User: The target is an archaeal Mut7-C RNase domain-containing protein.

Target sequence: MLGKLATYLRMCGYDAAYALDRGVEADGAVLDLARAEDRTLLTRDVRLAERAGRSLLLTEREPVDRLRELADAGLALDLDERPSRCGRCNGRVERVPGDDESPDYAPDPSETPQWRCTACGQVFWRGSHWDRVRETLVGIEPEE

Starting minibinder: QSYPPIFLSAEDFERLRESGRPFPTKRVPARDPRRVLRIYRRNFPGFPLRLIFRENGEVVIENN

In silico complex, binder last:
């Protein structure tokens, strides 16, 4: 499943839509969406990849290994210090004002910079989860 | 069974092809490796990619 890979890509600032989030399952519908939205298809499915006008075939199983595949192919994997994309739904995020309210799971916006997705309402900030993702991505960078 | 794909914007993908990084050796499934090579050659046209059939049964794509 590529859901975790999509989350990583969004945290790096990429516009990465995921087929399950879009409710698209049939191969024809997948190909139609990719064409209509001018998308490159990232897939493990060889036949789907061949039928798409632009695609990258992923051969690894684990999300971290798939990130390495993309990094090796030249995709920059720099974690956004100022989130621009919602890791949950691919929506745009906006900075939460310091005097605004925040959900119980989020820190006080007056003390910790945070961002809220304008589509799904999810709140993000640079905490321990963000630090773990950063460490994972640093370990992926190819040697020069 | 189909695995739901990711749709990446074309703008983001174009930088991928322009990076100048060498294409690393890539292990591929033994099933239909020539089709996999065709896909990779299409997506990375600046690289002289070829199949290597190793003695241990591995099939890989590598940059010549």
């Amino acid at each position: 499943m590529l859901g975790k890979l999509a989350t990583y890509l969004r945290m790096c600032g990429y516009d990465a839509a995921y087929a399950l989030d879009r409710g698209v399952e049939a191969d024809g519908a997948v190909l139609d969406l990719a064409r209509a939205e001018d998308r490159t298809l990232l897939t493990r499915d060889v036949r789907l990849a061949e039928r798409a006008g632009r695609s990258l075939l992923l051969t690894e199983r684990e999300p971290v290994d798939r990130l390495r595949e993309l990094a090796d192919a030249g995709l920059a994997l720099d974690l956004d210090e100022r989130p621009s994309r919602c890791g949950r739904c691919n929506g745009r995020v906006e900075r939460v004002p310091g005097d605004d309210e925040s959900p119980d799971y989020a820190p006080d916006p007056s003390e910790t910079p945070q961002w809220r997705c304008t589509a799904c309402g999810q709140v993000f900030w640079r905490g321990s989860h963000w630090d773990r993702v950063r460490e994972t991505l640093v370990g992926i960078e190819p040697e020069e | 069974q189909s695995y739901p794909p990711i749709f990446l914007s074309a703008e983001d993908f174009e930088r991928l092809r322009e990076s100048g990084r060498p294409f690393p050796t890539k292990r591929v499934p033994a099933r239909d490796p020539r089709r996999v090579l065709r896909i990779y050659r299409r997506n990375f046209p600046g690289f002289p990619l070829r199949l290597i059939f190793r003695e241990n049964g591995e099939v890989v794509i590598e940059n010549n």

All structures and binding outcomes here are computed, not measured.

In the first trial, the binder takes asparagine in place of Pro5, alanine in place of Val36 and glutamine in place of Asn43. Might it bind more poorly?

Reply: No; predicted binding is similar. Asn5 keeps the backbone hydrogen bond to target Ala19 and trades some packing for a bond to target Thr43. Ala36 hardly reaches target Val46 and Leu57, while Gln43 exchanges a bond to target Ser55 for contact with Leu56. Gains and losses may cancel. The starting design remains the baseline.

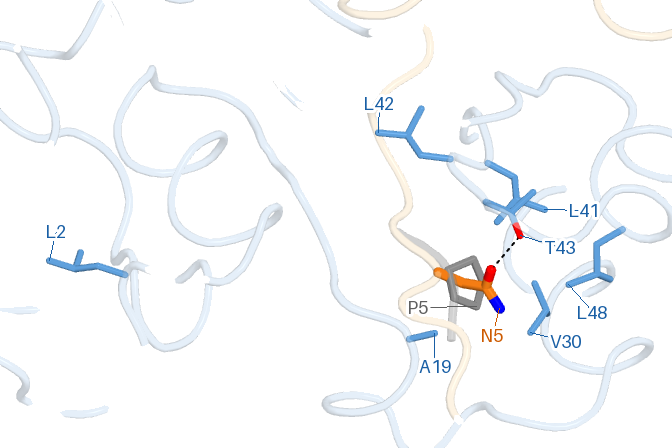
Asparagine (orange) in place of binder Pro5 (gray), with target residues in blue, including Ala19, Leu41 and Thr43. Dashes in these pictures mark polar contacts in a single prediction; the discussion ignores those that don't recur across predictions.

User: Does alanine in place of Pro5, with leucine in place of Phe44, gain affinity?

Reply: No, predicted affinity falls. Pro5 rests against target Val30 and Leu41, and Phe44 against target Leu56. Smaller side chains may cover these hydrophobic spots less well, but the variant has no reliable modelled placement to confirm that.

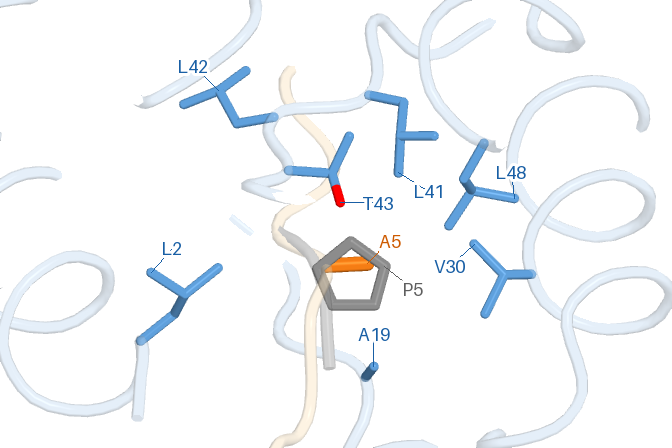
Alanine in place of Pro5, near target Val30 and Leu41.

User: Verdict on histidine in place of Phe7, asparagine in place of Arg21 and leucine in place of Pro29?

Reply: Detrimental, by prediction. Phe7 fills a largely hydrophobic target pocket lined by Val30, Leu33, Ala34 and Leu41. Polar histidine may suit it poorly, though the new contacts are uncertain and the other mutations could contribute.

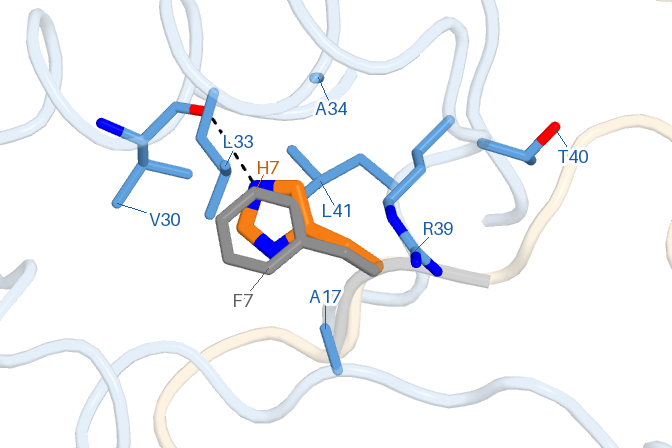
Histidine in place of Phe7, near target Val30, Leu33 and Leu41.

User: Would switching to valine in place of Asp12 improve our hit?

Reply: Yes, an improvement is predicted. Both residues, in the first helix, lie against target Tyr14. Valine gives up a hydrogen bond to the target's Asp15 backbone, but its nonpolar surface probably suits the ring better. Binder Ser9 also moves its backbone bond from target Asp15 to Thr40. Val12 joins the baseline.

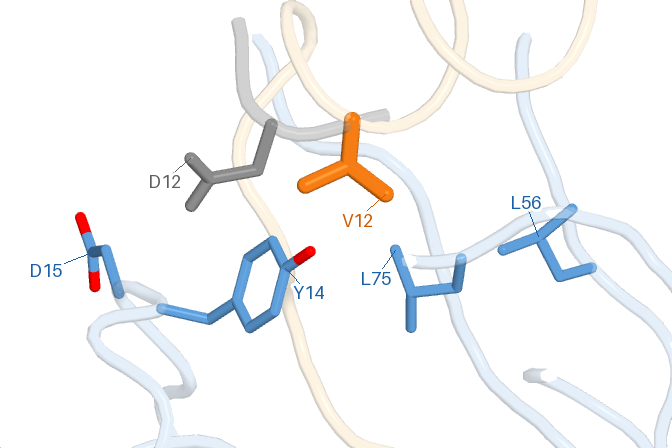
Valine in place of Asp12, near target Tyr14 and Asp15.

User: Might glutamine in place of Arg21 weaken binding?

Reply: No; similar binding is expected. This loop arginine bonds to the target's Ala71 backbone and touches Gly74, whereas glutamine only grazes target Asp72. Those contacts appear dispensable, and the baseline stands.

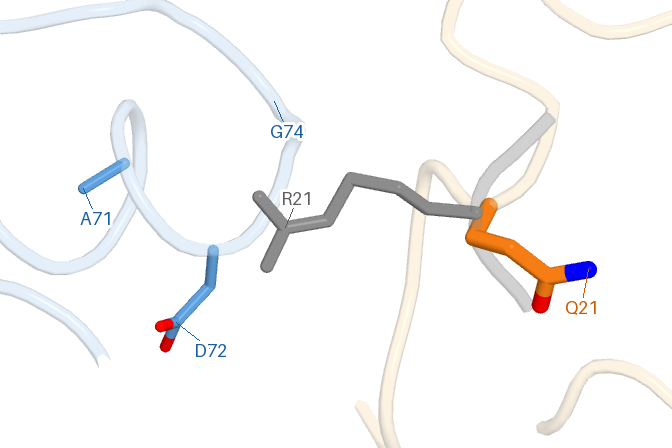
Glutamine in place of Arg21, near target Ala71, Asp72 and Gly74.

User: Is alanine in place of Pro33 a gain-of-affinity mutation?

Reply: No, predicted affinity is about the same. Neither residue makes lasting contact with the target from this spot in the second helix, although binder Asp32 now meets target Val46. The baseline keeps proline.

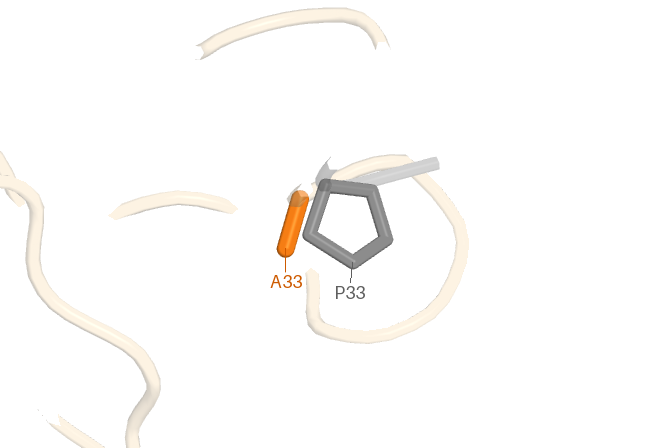
Alanine in place of Pro33, with no target residue close enough to draw.

User: Verdict on arginine in place of Tyr3?

Reply: Neutral, by prediction. The loop tyrosine lies against target Arg44, and arginine puts a like charge there. New packing of binder Pro5 and Ala10 against target Thr43 and Asp38, respectively, may compensate. Tyr3 stays.

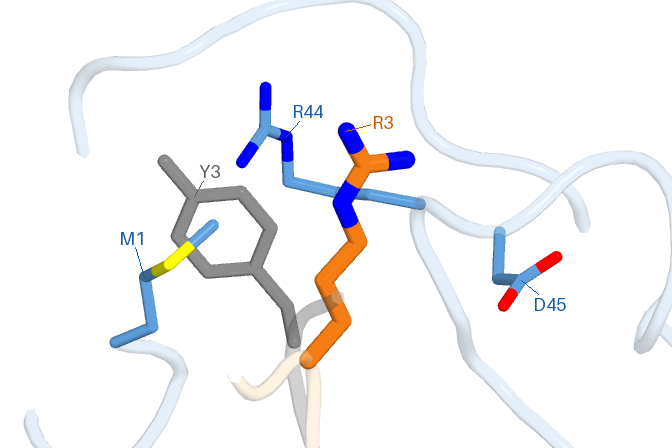
Arginine in place of Tyr3, near target Arg44.

User: Would threonine in place of Leu8, with leucine in place of Asn43, improve on the baseline?

Reply: Yes, modelled binding improves. In the first strand, Thr8 keeps the backbone pairing with target Thr40 and adds another hydrogen bond to it. Leu43 trades a bond to target Ser55 for hydrophobic contact with Leu56. Either could be responsible, and both carry forward.

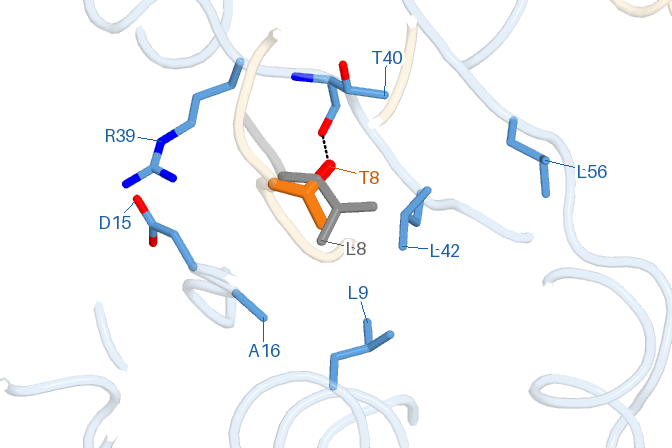
Threonine in place of Leu8, near target Thr40 and Leu42.

User: Might binding suffer with alanine in place of Ser2, aspartate in place of Phe7 and phenylalanine in place of Pro29?

Reply: Yes, far poorer binding is expected. Ser2 only brushes target Asp45 and Pro29 touches target Thr59, whereas Phe7 occupies the hydrophobic pocket. Burying a charge there is the likeliest problem, though no dependable structure emerges and no mutation is isolated.

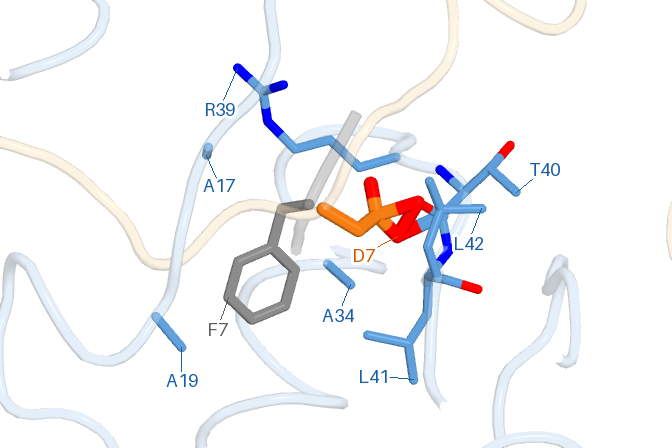
Aspartate in place of Phe7, near target Ala19, Ala34 and Leu41.

User: Do phenylalanine in place of Tyr3, aspartate in place of Ser9 and valine in place of Pro29 raise affinity?

Reply: No, predicted affinity drops sharply. In the baseline, Tyr3 touches target Met1 and Arg44, Ser9 bonds to target Thr40, and Pro29 meets target Thr59. Asp9 might repel target Asp15, but the variant cannot be placed with confidence, so the cause stays open.

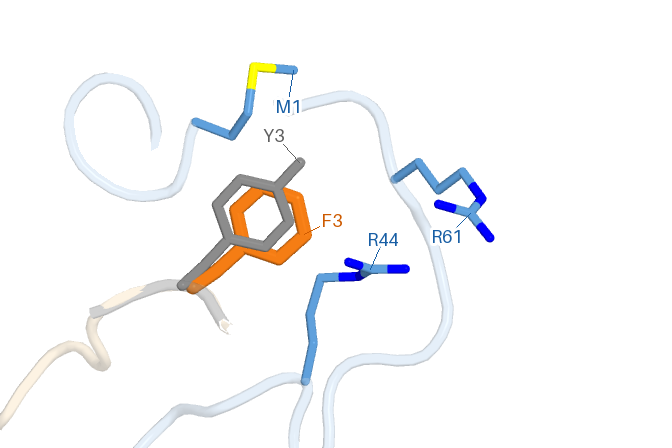
Phenylalanine in place of Tyr3, near target Met1 and Arg44.

User: Verdict on threonine in place of Ser9?

Reply: Strongly detrimental, by prediction. Threonine touches target Asp15 but loses the backbone bond to Thr40, and binder Phe13 and Leu16 lose packing too. Its branching close to the backbone may disturb the strand and adjoining helix. Ser9 stays.

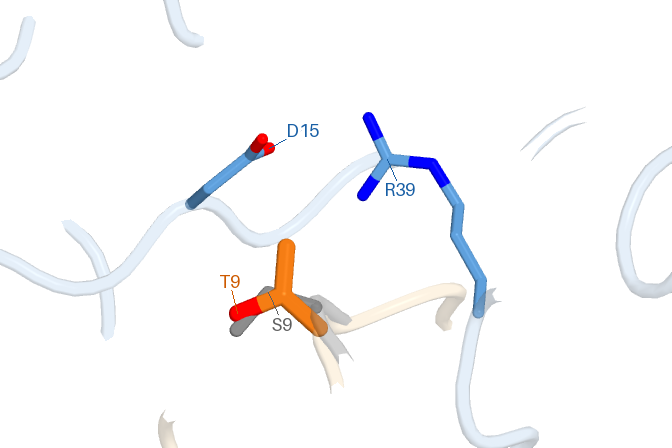
Threonine in place of Ser9, near target Asp15 and Arg39.

User: Would our hit improve with leucine in place of Thr8, proline in place of Phe23 and alanine in place of Pro33?

Reply: Yes, an improvement is expected. Leu8 regains contact with target Ala16 and keeps the backbone pairing with Thr40, hinting that threonine's extra bond is unnecessary. Phe23 only skims target Asp72, and neither Pro23 nor Ala33 holds a steady contact. Ala33 alone is neutral in its earlier trial, but credit here remains unresolved. All three enter the baseline.

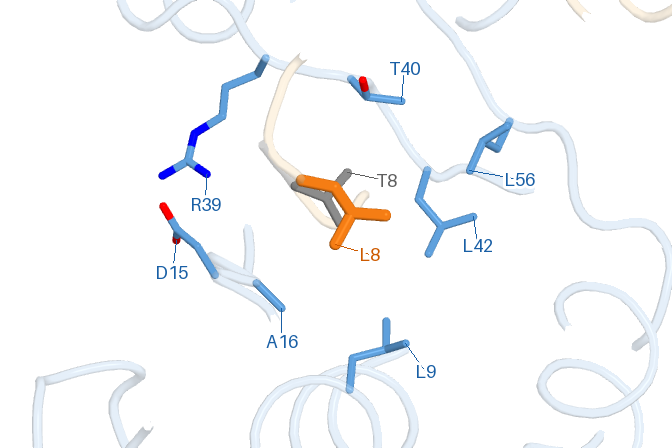
Leucine in place of Thr8, near target Ala16, Thr40 and Leu42.

User: Might methionine in place of Phe7, arginine in place of Leu8 and tyrosine in place of Lys26 weaken binding?

Reply: Yes, much weaker binding is predicted. The binder shifts: Met7 leaves the pocket and takes over Leu8's pairing with target Thr40, suggesting the strand slips by one residue. Arg8 forms a salt bridge with target Asp15 but approaches the target's positive Arg39. Tyr26 loses lysine's salt bridge to target Glu69. None is kept.

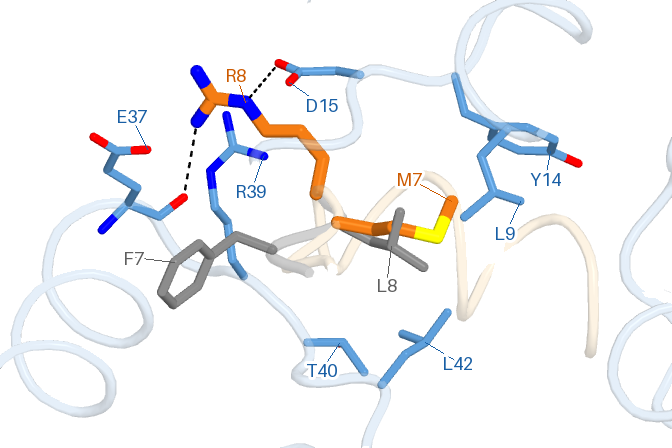
Methionine in place of Phe7 and arginine in place of Leu8, near target Asp15, Arg39 and Thr40.

User: Does tyrosine in place of Phe13, with alanine in place of Leu43, gain affinity?

Reply: No, computed affinity is essentially unchanged. Tyr13 keeps the ring's contacts with target Thr40, Arg54 and Ser55 and adds Leu56, which the shortened binder residue 43 now scarcely reaches. These effects may offset each other, and the baseline holds.

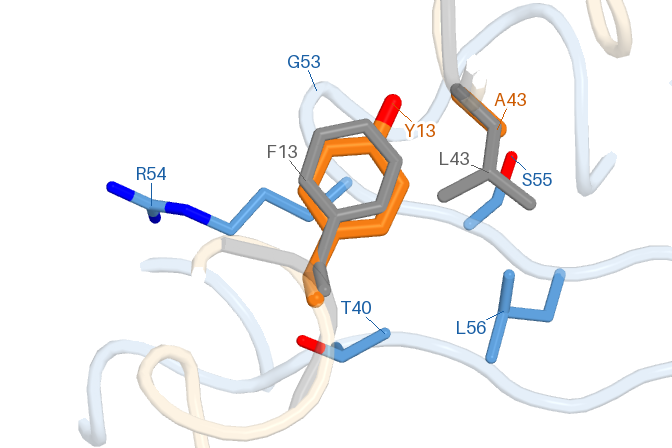
Tyrosine in place of Phe13 and alanine in place of Leu43, near target Arg54, Ser55 and Leu56.

User: Verdict on aspartate in place of Pro5, arginine in place of Ser9 and glycine in place of Pro24?

Reply: Beneficial, by prediction. Asp5 loses some packing but keeps the backbone bond to target Ala19 and adds a hydrogen bond to Thr43. Arg9 retains the bond to target Thr40 and forms a salt bridge with target Asp15, despite the target's nearby Arg85. Gly24 gives up contact with target Asp72. The new polar contacts plausibly help, though no mutation is tested alone. All three carry forward.

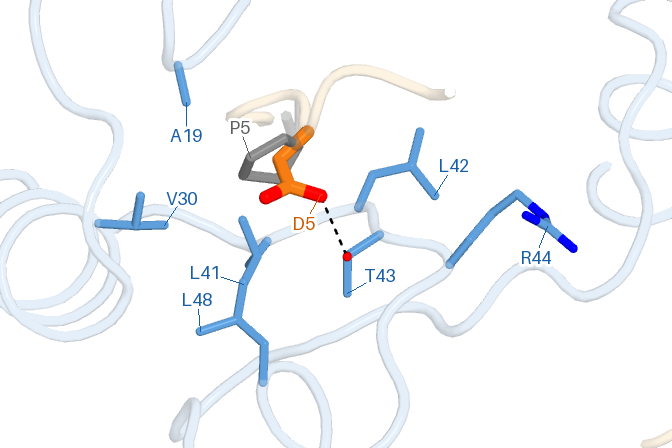
Aspartate in place of Pro5, near target Ala19, Leu41 and Thr43.

User: Would switching to serine in place of Glu14 improve our hit?

Reply: No, a large setback is predicted. Glu14 reaches from the first helix to form a salt bridge with target Arg54. Short, uncharged serine makes no lasting contact, so losing that pair is the probable cause. Glu14 stays.

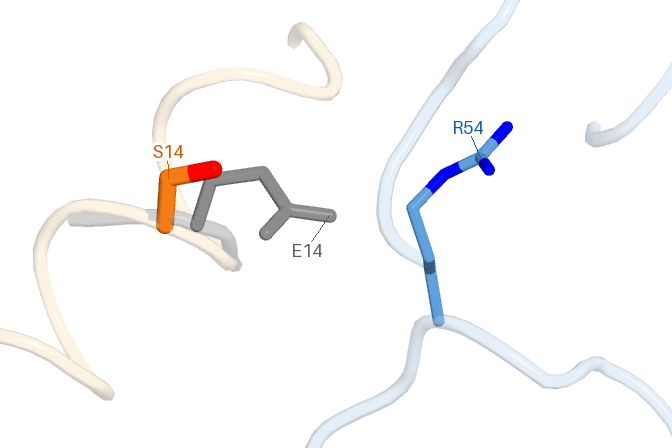
Serine in place of Glu14, near target Arg54.

User: Might binding be poorer with tryptophan in place of Phe7, lysine in place of Arg9 and aspartate in place of Lys26?

Reply: Yes, far poorer binding is expected. Trp7 stays in the pocket and adds contacts, though more contact need not mean a better fit. Lys9 loses the salt bridge to target Asp15 and the bond to Thr40. Asp26 forfeits salt bridges to target Glu60 and Glu69 and may be repelled by them. The blame cannot be divided, and none is kept.

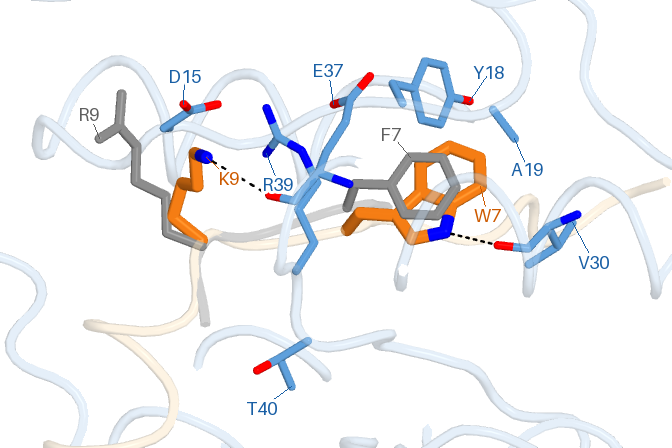
Tryptophan in place of Phe7 and lysine in place of Arg9, near target Asp15, Val30 and Arg39.

User: Which design is best overall?

Reply: The one carrying Asp5, Arg9, Val12, Pro23, Gly24, Ala33 and Leu43. It is predicted to bind far better than the start, with a confidently modelled interface.

Final sequence: QSYPDIFLRAEVFERLRESGRPPGTKRVPARDARRVLRIYRRLFPGFPLRLIFRENGEVVIENN

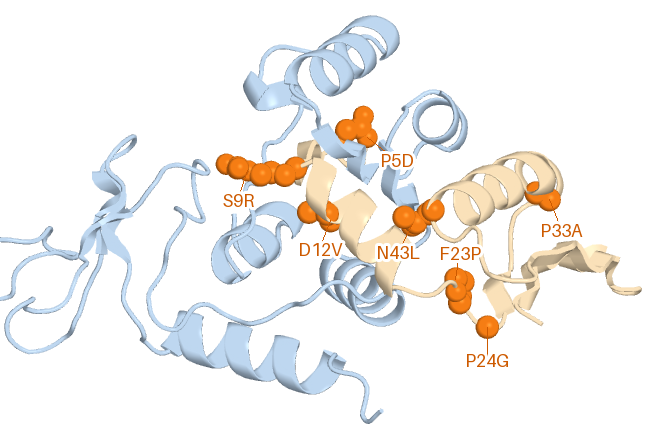
The final complex, with the target pale blue, the binder pale orange and side chains that differ from the start as orange spheres.

User: What does this target want from a binder?

Reply: The predictions favor an extended segment, binder positions 5 to 10, whose backbone bonds to target Ala17, Ala19, Asp38, Thr40 and Leu42. Along it, Ile6 and Leu8 supply hydrophobic packing, and Phe7 fills the pocket by target Val30 and Leu33. They also favor nonpolar Val12 against target Tyr14 and acidic Glu14 opposite target Arg54, each supported by a single mutation.

Combined mutations give weaker support to Asp5 by target Thr43, Arg9 by target Asp15, Lys26 by target Glu60 and Glu69, and Leu43 on target Leu56.

The predictions argue against threonine at binder position 9 and serine at 14. Less certainly, they discourage acidic residues at 9 or 26 and replacing Phe7, since every variant lacking it fares worse, though always alongside other mutations.